Nanobody substitutions against a DUF3343 domain-containing protein

The target is a DUF3343 domain-containing protein from Candidatus Coproplasma.

Target sequence: MTEILAVFRSRTQAIDCKTKLCAHGVPAAVVATPSELKLGCGFSVKFPAGIQKTAKLIIARAGYSAFYGYVSMISGPNGYFIKKR

Starting nanobody, numbered sequentially: EVQLVESGGGLVQAGGSLRLSCAASGSISSIKEMGWYRQAPGKQRVVVASITGGGRIDYSNSVKGRFTISRDNAKNTVYLQMNSLKPEDTAVYYCWLETSTYTPYWGQGTQVTVSS

Here is the predicted structure of the unmutated complex.
Amino acid sequence: MTEILAVFRSRTQAIDCKTKLCAHGVPAAVVATPSELKLGCGFSVKFPAGIQKTAKLIIARAGYSAFYGYVSMISGPNGYFIKKR
Amino acid sequence: EVQLVESGGGLVQAGGSLRLSCAASGSISSIKEMGWYRQAPGKQRVVVASITGGGRIDYSNSVKGRFTISRDNAKNTVYLQMNSLKPEDTAVYYCWLETSTYTPYWGQGTQVTVSS
Repeated sequence: MTEILAVFRSRTQAIDCKTKLCAHGVPAAVVATPSELKLGCGFSVKFPAGIQKTAKLIIARAGYSAFYGYVSMISGPNGYFIKKR
Repeated sequence: EVQLVESGGGLVQAGGSLRLSCAASGSISSIKEMGWYRQAPGKQRVVVASITGGGRIDYSNSVKGRFTISRDNAKNTVYLQMNSLKPEDTAVYYCWLETSTYTPYWGQGTQVTVSS
């Protein structure tokens, strides 16, 4: 239920990130960056928090120029909130 | 299964203080983080304060210096001491807990109302 968003300014890099994560067995999806972050138009790659060490290593090795950082999305029955790490 | 019970909300005059408590019960394997978020009418849910099992504390900028989070590990209870309260602090305050397996749990919320 807790998920990590890898925040990107580039749709192309977000899609590549998602593809690379999926190729390494990390379930990932591209989503619009939540408006709460006030980053304008952007895309994020969502993956489970339980596999974040593997995911973060893959992303770090890829060296994406449009990568901003990570936030946590904590979801429950009544919605979600965002927590910066 | 974990249940969270908040207490300590209420009506207080501006400049006053309140202390919120949140007790976690049930089958708690390991707590990674506990904290508080709030939702004012017509506003988004925002994190107020959090504390990790290792003791790392984070506050939102709007409450720094006025609110203090603390935790009693023996009781699996988190507290939020709210001082110098302002009308802008009026909201429903929710406790949350995240386990070491990244499972979140939520309280029912407690109303805090700050009058001028």

All structures and binding effects described here are computed predictions rather than measurements.

Step 1. Would the binder's S50→Y/P104→A variant be a stronger or a weaker candidate for binding the target?

Prediction: Weaker, it seems, so the starting design remains the baseline. In CDR2, S50 hydrogen-bonds to target K83, while P104 in CDR3 rests against target M1 and I74. Tyrosine may crowd the lysine and alanine offers less surface, but the variant has no reliable pose to show which matters.

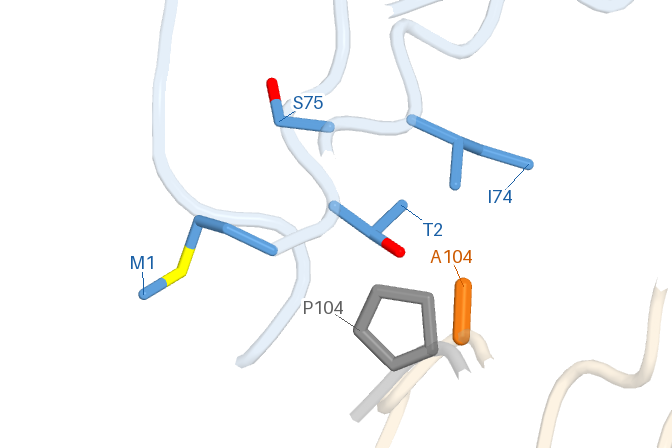
P104→A near target M1, T2, I74 and S75, with the old side chain gray, the new one orange and target residues blue. In every panel, a dashed line is a polar contact in that particular model; only those that persist from model to model count as bonds in the text.

Step 2. Does K32→Y/W96→L/E98→Y sacrifice binding strength?

Prediction: Yes, a great deal, and the baseline stands. In CDR3, W96 lies against target I74, F81 and K83, and E98 hydrogen-bonds to target T2. The variant cannot be placed with confidence. Losing the broad ring or the acid plausibly outweighs any relief from removing CDR1's K32, a positive charge near target R85.

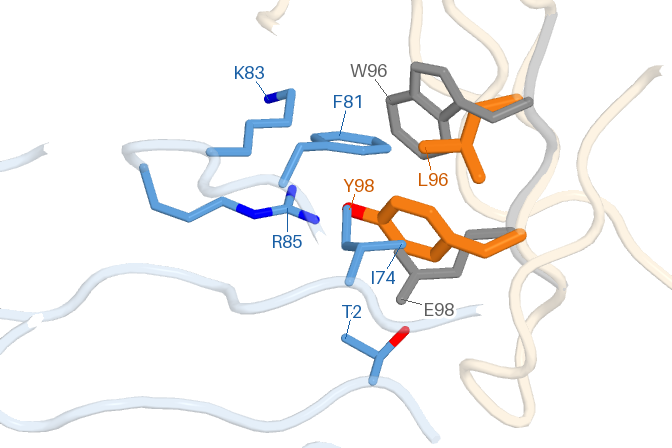
E98→Y and W96→L overlaid on the earlier pose, near target T2, I74, F81, K83 and R85.

Step 3. Does S50→T/D58→W/Y102→K bind more tightly or more loosely than the baseline?

Prediction: Far more loosely, so it is discarded. In CDR2, S50 and D58 hold target K83 by a hydrogen bond and a salt bridge. In CDR3, Y102 covers target A49 and G50 and hydrogen-bonds to target Q52 and, through its backbone, T2. No dependable pose emerges, and disruption of either patch could be responsible.

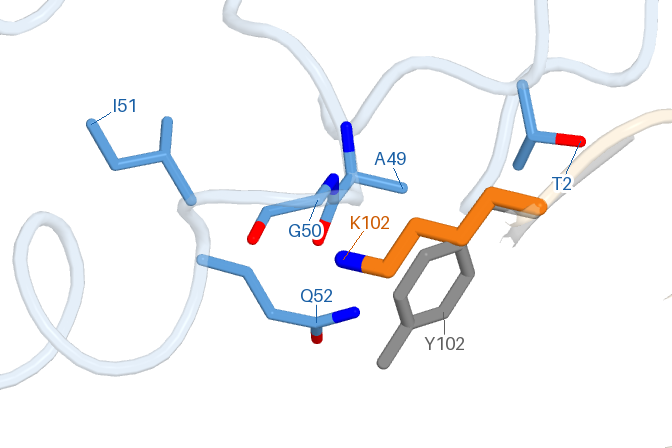
Y102→K overlaid on the earlier pose, near target T2, A49, G50, I51 and Q52.

Step 4. Does Y102→W/P104→Q render the binder less effective at binding?

Prediction: Yes, much less effective, and neither substitution is kept. The CDR3 residues that meet target A49 and G50 (Y102) and target M1 and I74 (P104) both grow larger. With the resulting pose uncertain, contacts cannot assign the loss to either.

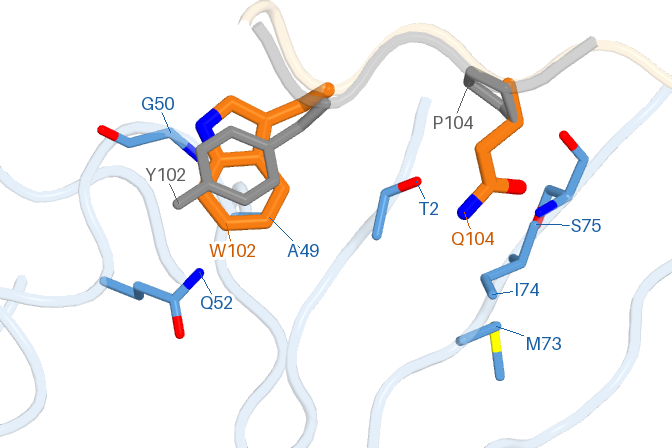
Y102→W and P104→Q overlaid on the earlier pose, near target T2, A49, G50, Q52 and I74.

Step 5. What does R56→M/Y102→P do to complex formation?

Prediction: It is strongly disfavoured, leaving the baseline unchanged. Methionine removes a CDR2 positive charge near target K83 and R85, which might be expected to help. However, proline at 102 has neither an aromatic ring to cover target A49 nor a backbone NH to donate. That may be the greater cost, though no trustworthy pose confirms it.

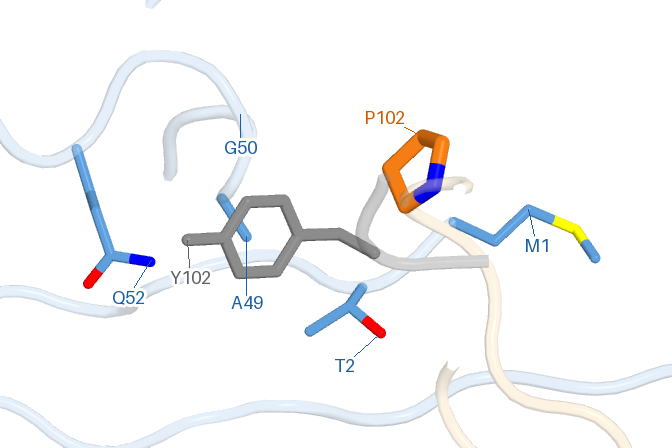
Y102→P overlaid on the earlier pose, near target M1, T2, A49, G50 and Q52.

Step 6. Would S29→P/T99→D/Y102→W make a stronger or a weaker candidate?

Prediction: Stronger, it seems, and this becomes the baseline. W102 gives up tyrosine's hydrogen bond to target Q52 but lies against target T2, A49 and Q52, adding a backbone-to-backbone hydrogen bond with T2. Framework V47 also gains contact with target K83. Positions 29 (CDR1) and 99 (CDR3) make no lasting target contact before or after, yet could shape their loops, so tryptophan cannot take sole credit. Its presence here suggests that step 4 suffered from Q104 or from that pairing.

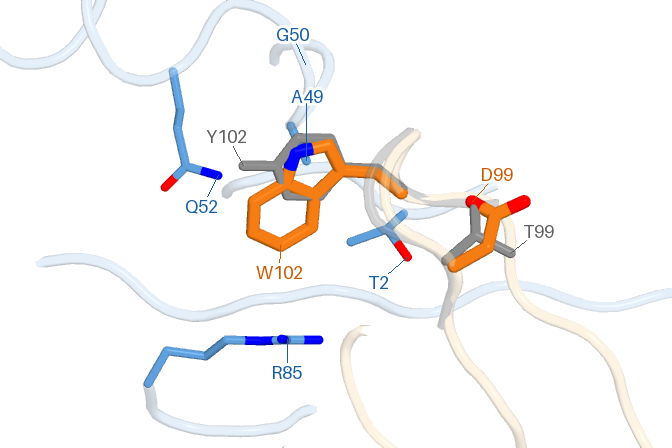
Y102→W and T99→D near target T2, A49, G50, Q52 and R85.

Step 7. Does E33→Y/E98→D/T103→A cost binding strength?

Prediction: Yes, severely, so the baseline holds. E33 in CDR1 forms salt bridges with target K83 and R85, while E98 pairs with target R85 and hydrogen-bonds to target T2. T103 in CDR3 only grazes target M1. The variant finds no convincing pose, perhaps because one acid is gone and the other shortened.

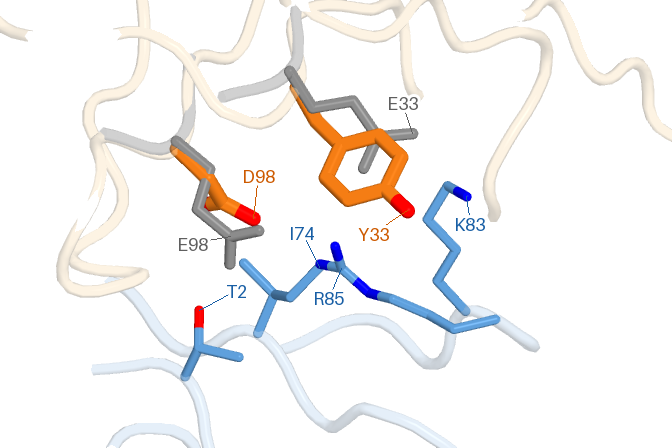
E98→D and E33→Y overlaid on the earlier pose, near target T2, I74, K83 and R85.

Step 8. Is binding tighter or looser with D58→Q/P104→N?

Prediction: Tighter, and both substitutions are carried forward. Q58 trades the salt bridge with target K83 for hydrogen bonds to that lysine and to the backbone of target K84, probably helped by its longer reach. N104 leaves target M1, keeps target I74 and adds a hydrogen bond to target T2. The new bonds apparently outweigh some lost contact between T2 and the binder's E98 and W102.

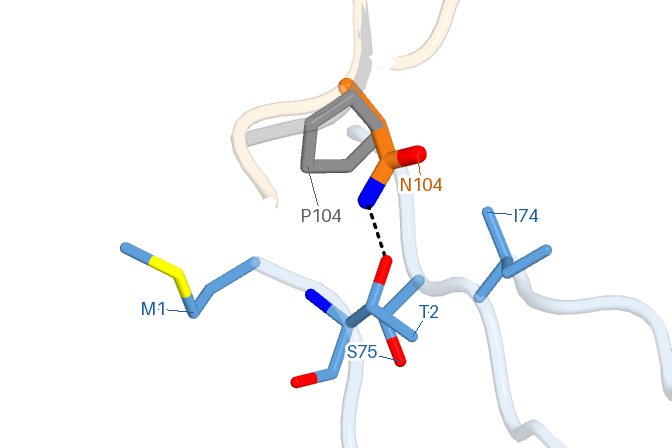
P104→N near target M1, T2, I74 and S75.

Step 9. Does I57→L/Q58→D/N104→P make the binder less effective?

Prediction: Yes, less effective, and it is set aside. Position 57 in CDR2 has no steady target contact either way, and the other substitutions undo step 8. D58 regains its salt bridge and P104 meets target M1, I74 and S75, but the hydrogen bonds to target K84 and T2 from these positions disappear. Framework W106 also leaves target F81. New framework contacts with target S35, P77 and G79 do not seem to compensate.

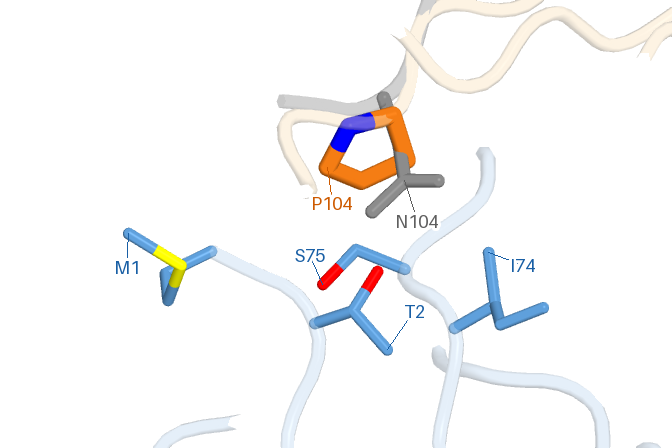
N104→P near target M1, T2, I74 and S75.

Step 10. How does E33→I/S50→N/R56→W affect complex formation?

Prediction: It is heavily disfavoured, and the baseline stays. Isoleucine cannot make E33's salt bridges with target K83 and R85, asparagine enlarges another partner of K83, and tryptophan replaces an arginine that merely brushes R85. The lost charge pairing is a reasonable suspect, but the pose is too uncertain to tell.

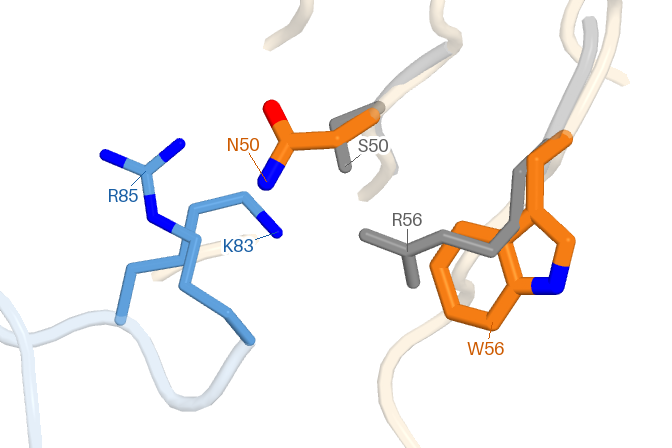
R56→W and S50→N overlaid on the earlier pose, near target K83 and R85.

Step 11. Would W102→Y/N104→P be a stronger or a weaker candidate?

Prediction: Much weaker, it seems, so W102 and N104 remain. Y102 keeps the backbone pairing with target T2 and recovers its hydrogen bond to target Q52, but no longer presses against either. P104 regains target M1 and cannot make asparagine's hydrogen bond to T2. As in step 9, binder W106 loses target F81. These modest shifts only partly explain so large a drop.

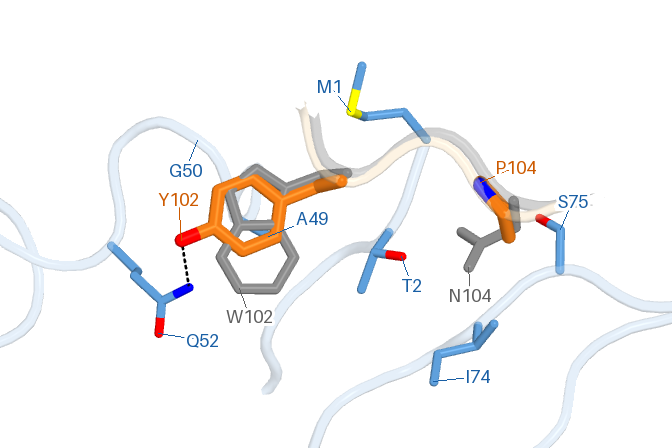
W102→Y and N104→P near target M1, T2, A49, G50, Q52 and I74.

Step 12. Does E33→D/Q58→D sacrifice binding strength?

Prediction: Yes, and the baseline is retained. D33 preserves the salt bridges to target K83 and R85, but D58 makes no stable contact where glutamine bonded to target K83 and K84. Binder W102 also loses its backbone pairing with target T2. The contacts point toward position 58, although shortening residue 33 may contribute.

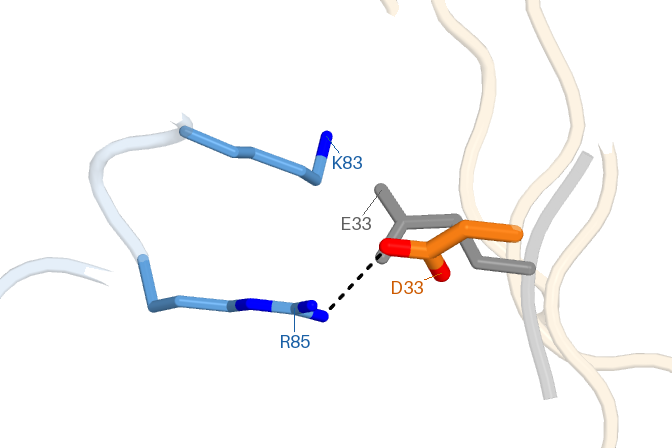
E33→D near target K83 and R85.

Step 13. Does W96→D/T103→F bind more tightly or more loosely?

Prediction: Much more loosely, so it is dropped, and no credible pose is found. Phenylalanine adds bulk near target M1, while aspartate replaces the ring spanning target I74, F81 and K83. A small charged group probably suits that largely nonpolar surface poorly. Step 2 fits this reading, though neither step changes W96 alone.

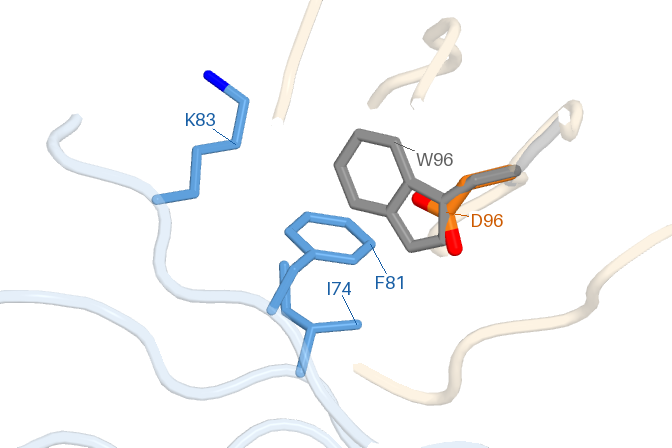
W96→D overlaid on the earlier pose, near target I74, F81 and K83.

Step 14. Does K32→R/T103→R render the binder less effective?

Prediction: No, more effective, and this is the new baseline. R103 settles against target M1, which threonine only skimmed, perhaps using the nonpolar stretch of its long side chain. R32 lightly touches target R85, where lysine had no steady contact. That like-charge approach offers no obvious benefit, so R103 is the likelier contributor.

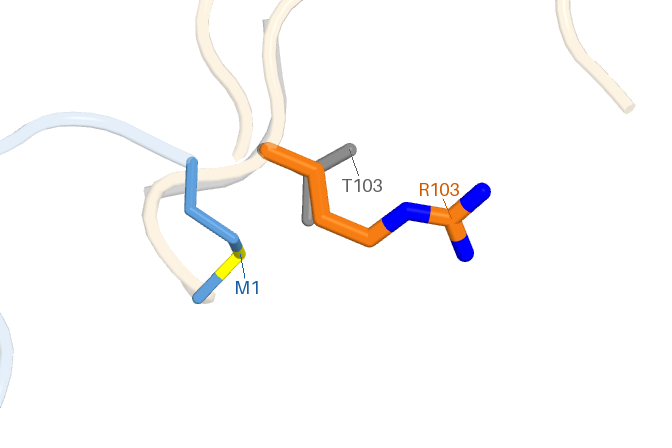
T103→R beside target M1.

Step 15. What effect does S50→Q/T101→I have on complex formation?

Prediction: It is disfavoured, so the baseline is kept. Q50 still hydrogen-bonds to target K83, and CDR3 position 101 still only skims target M1. In the framework, however, R45 moves from target N78 to target F81, and V47 loses F81. The longer glutamine may displace this face of the binder, a cost that N104's new hydrogen bond to the backbone of target S75 does not appear to repay.

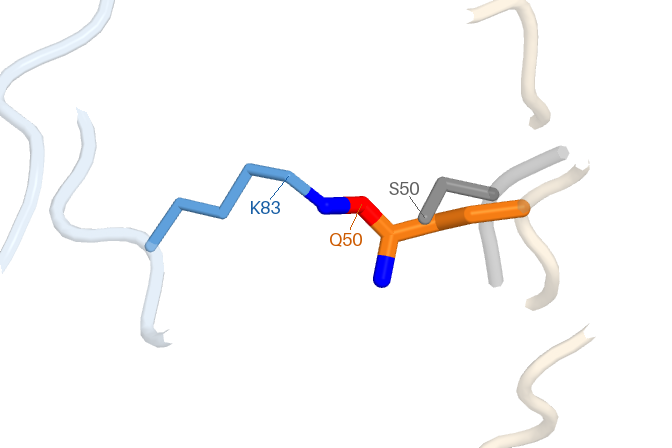
S50→Q beside target K83.

Step 16. Would E33→Q/W102→Y/R103→D be a stronger or a weaker candidate?

Prediction: Far weaker, it seems, and it is not adopted. The binder sits in a different pose. Neutral Q33 loses the salt bridges to target K83 and R85 and only brushes target T2 and I74. Y102 touches target T2, A49 and G50 without the backbone pairing, and D103 leaves target M1. Any of these losses could drive the shift or follow from it.

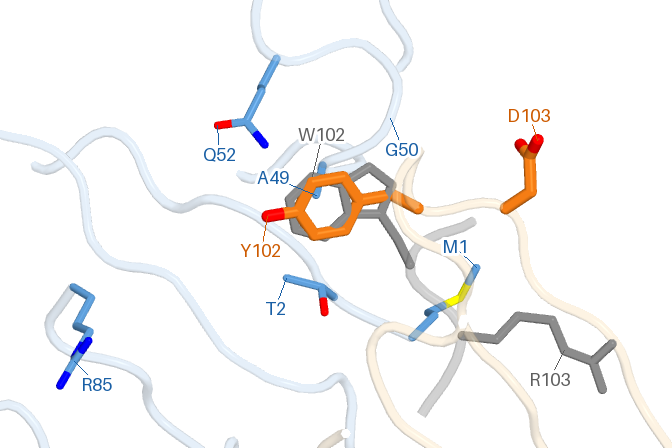
W102→Y and R103→D near target M1, T2, A49, G50, Q52 and R85.

The best design comes from step 14 and carries S29→P/K32→R/D58→Q/T99→D/Y102→W/T103→R/P104→N. It is predicted to bind far better than the starting nanobody, with moderate confidence in the modelled interface.

Final sequence: EVQLVESGGGLVQAGGSLRLSCAASGSIPSIREMGWYRQAPGKQRVVVASITGGGRIQYSNSVKGRFTISRDNAKNTVYLQMNSLKPEDTAVYYCWLEDSTWRNYWGQGTQVTVSS

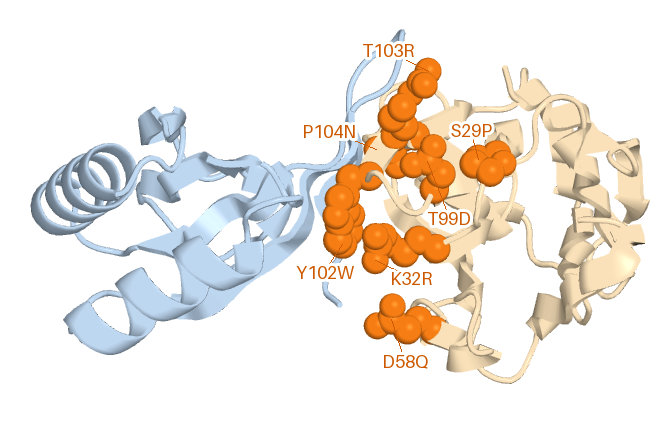
The final complex, with the target pale blue, the binder pale orange and side chains that differ from the start as orange spheres.

The predictions favour a binder that meets target K83 and R85 with acids at 33 and 98, supported by a small serine at 50 and a glutamine at 58 that also reaches the backbone of target K84. Around target I74 and F81, they favour the aromatic and nonpolar surface of W96, Y37, V47 and W106, with binder R45 against target N78. At the target's N-terminal end, they favour W102 pairing with the T2 backbone, R103 lying against M1 and N104 hydrogen-bonding to T2.

They argue against removing the charge at 33, shrinking W96, enlarging S50, putting a nonaromatic residue at 102, or returning to D58 or P104 in the improved design. Because every step combines substitutions, each of these preferences remains an inference.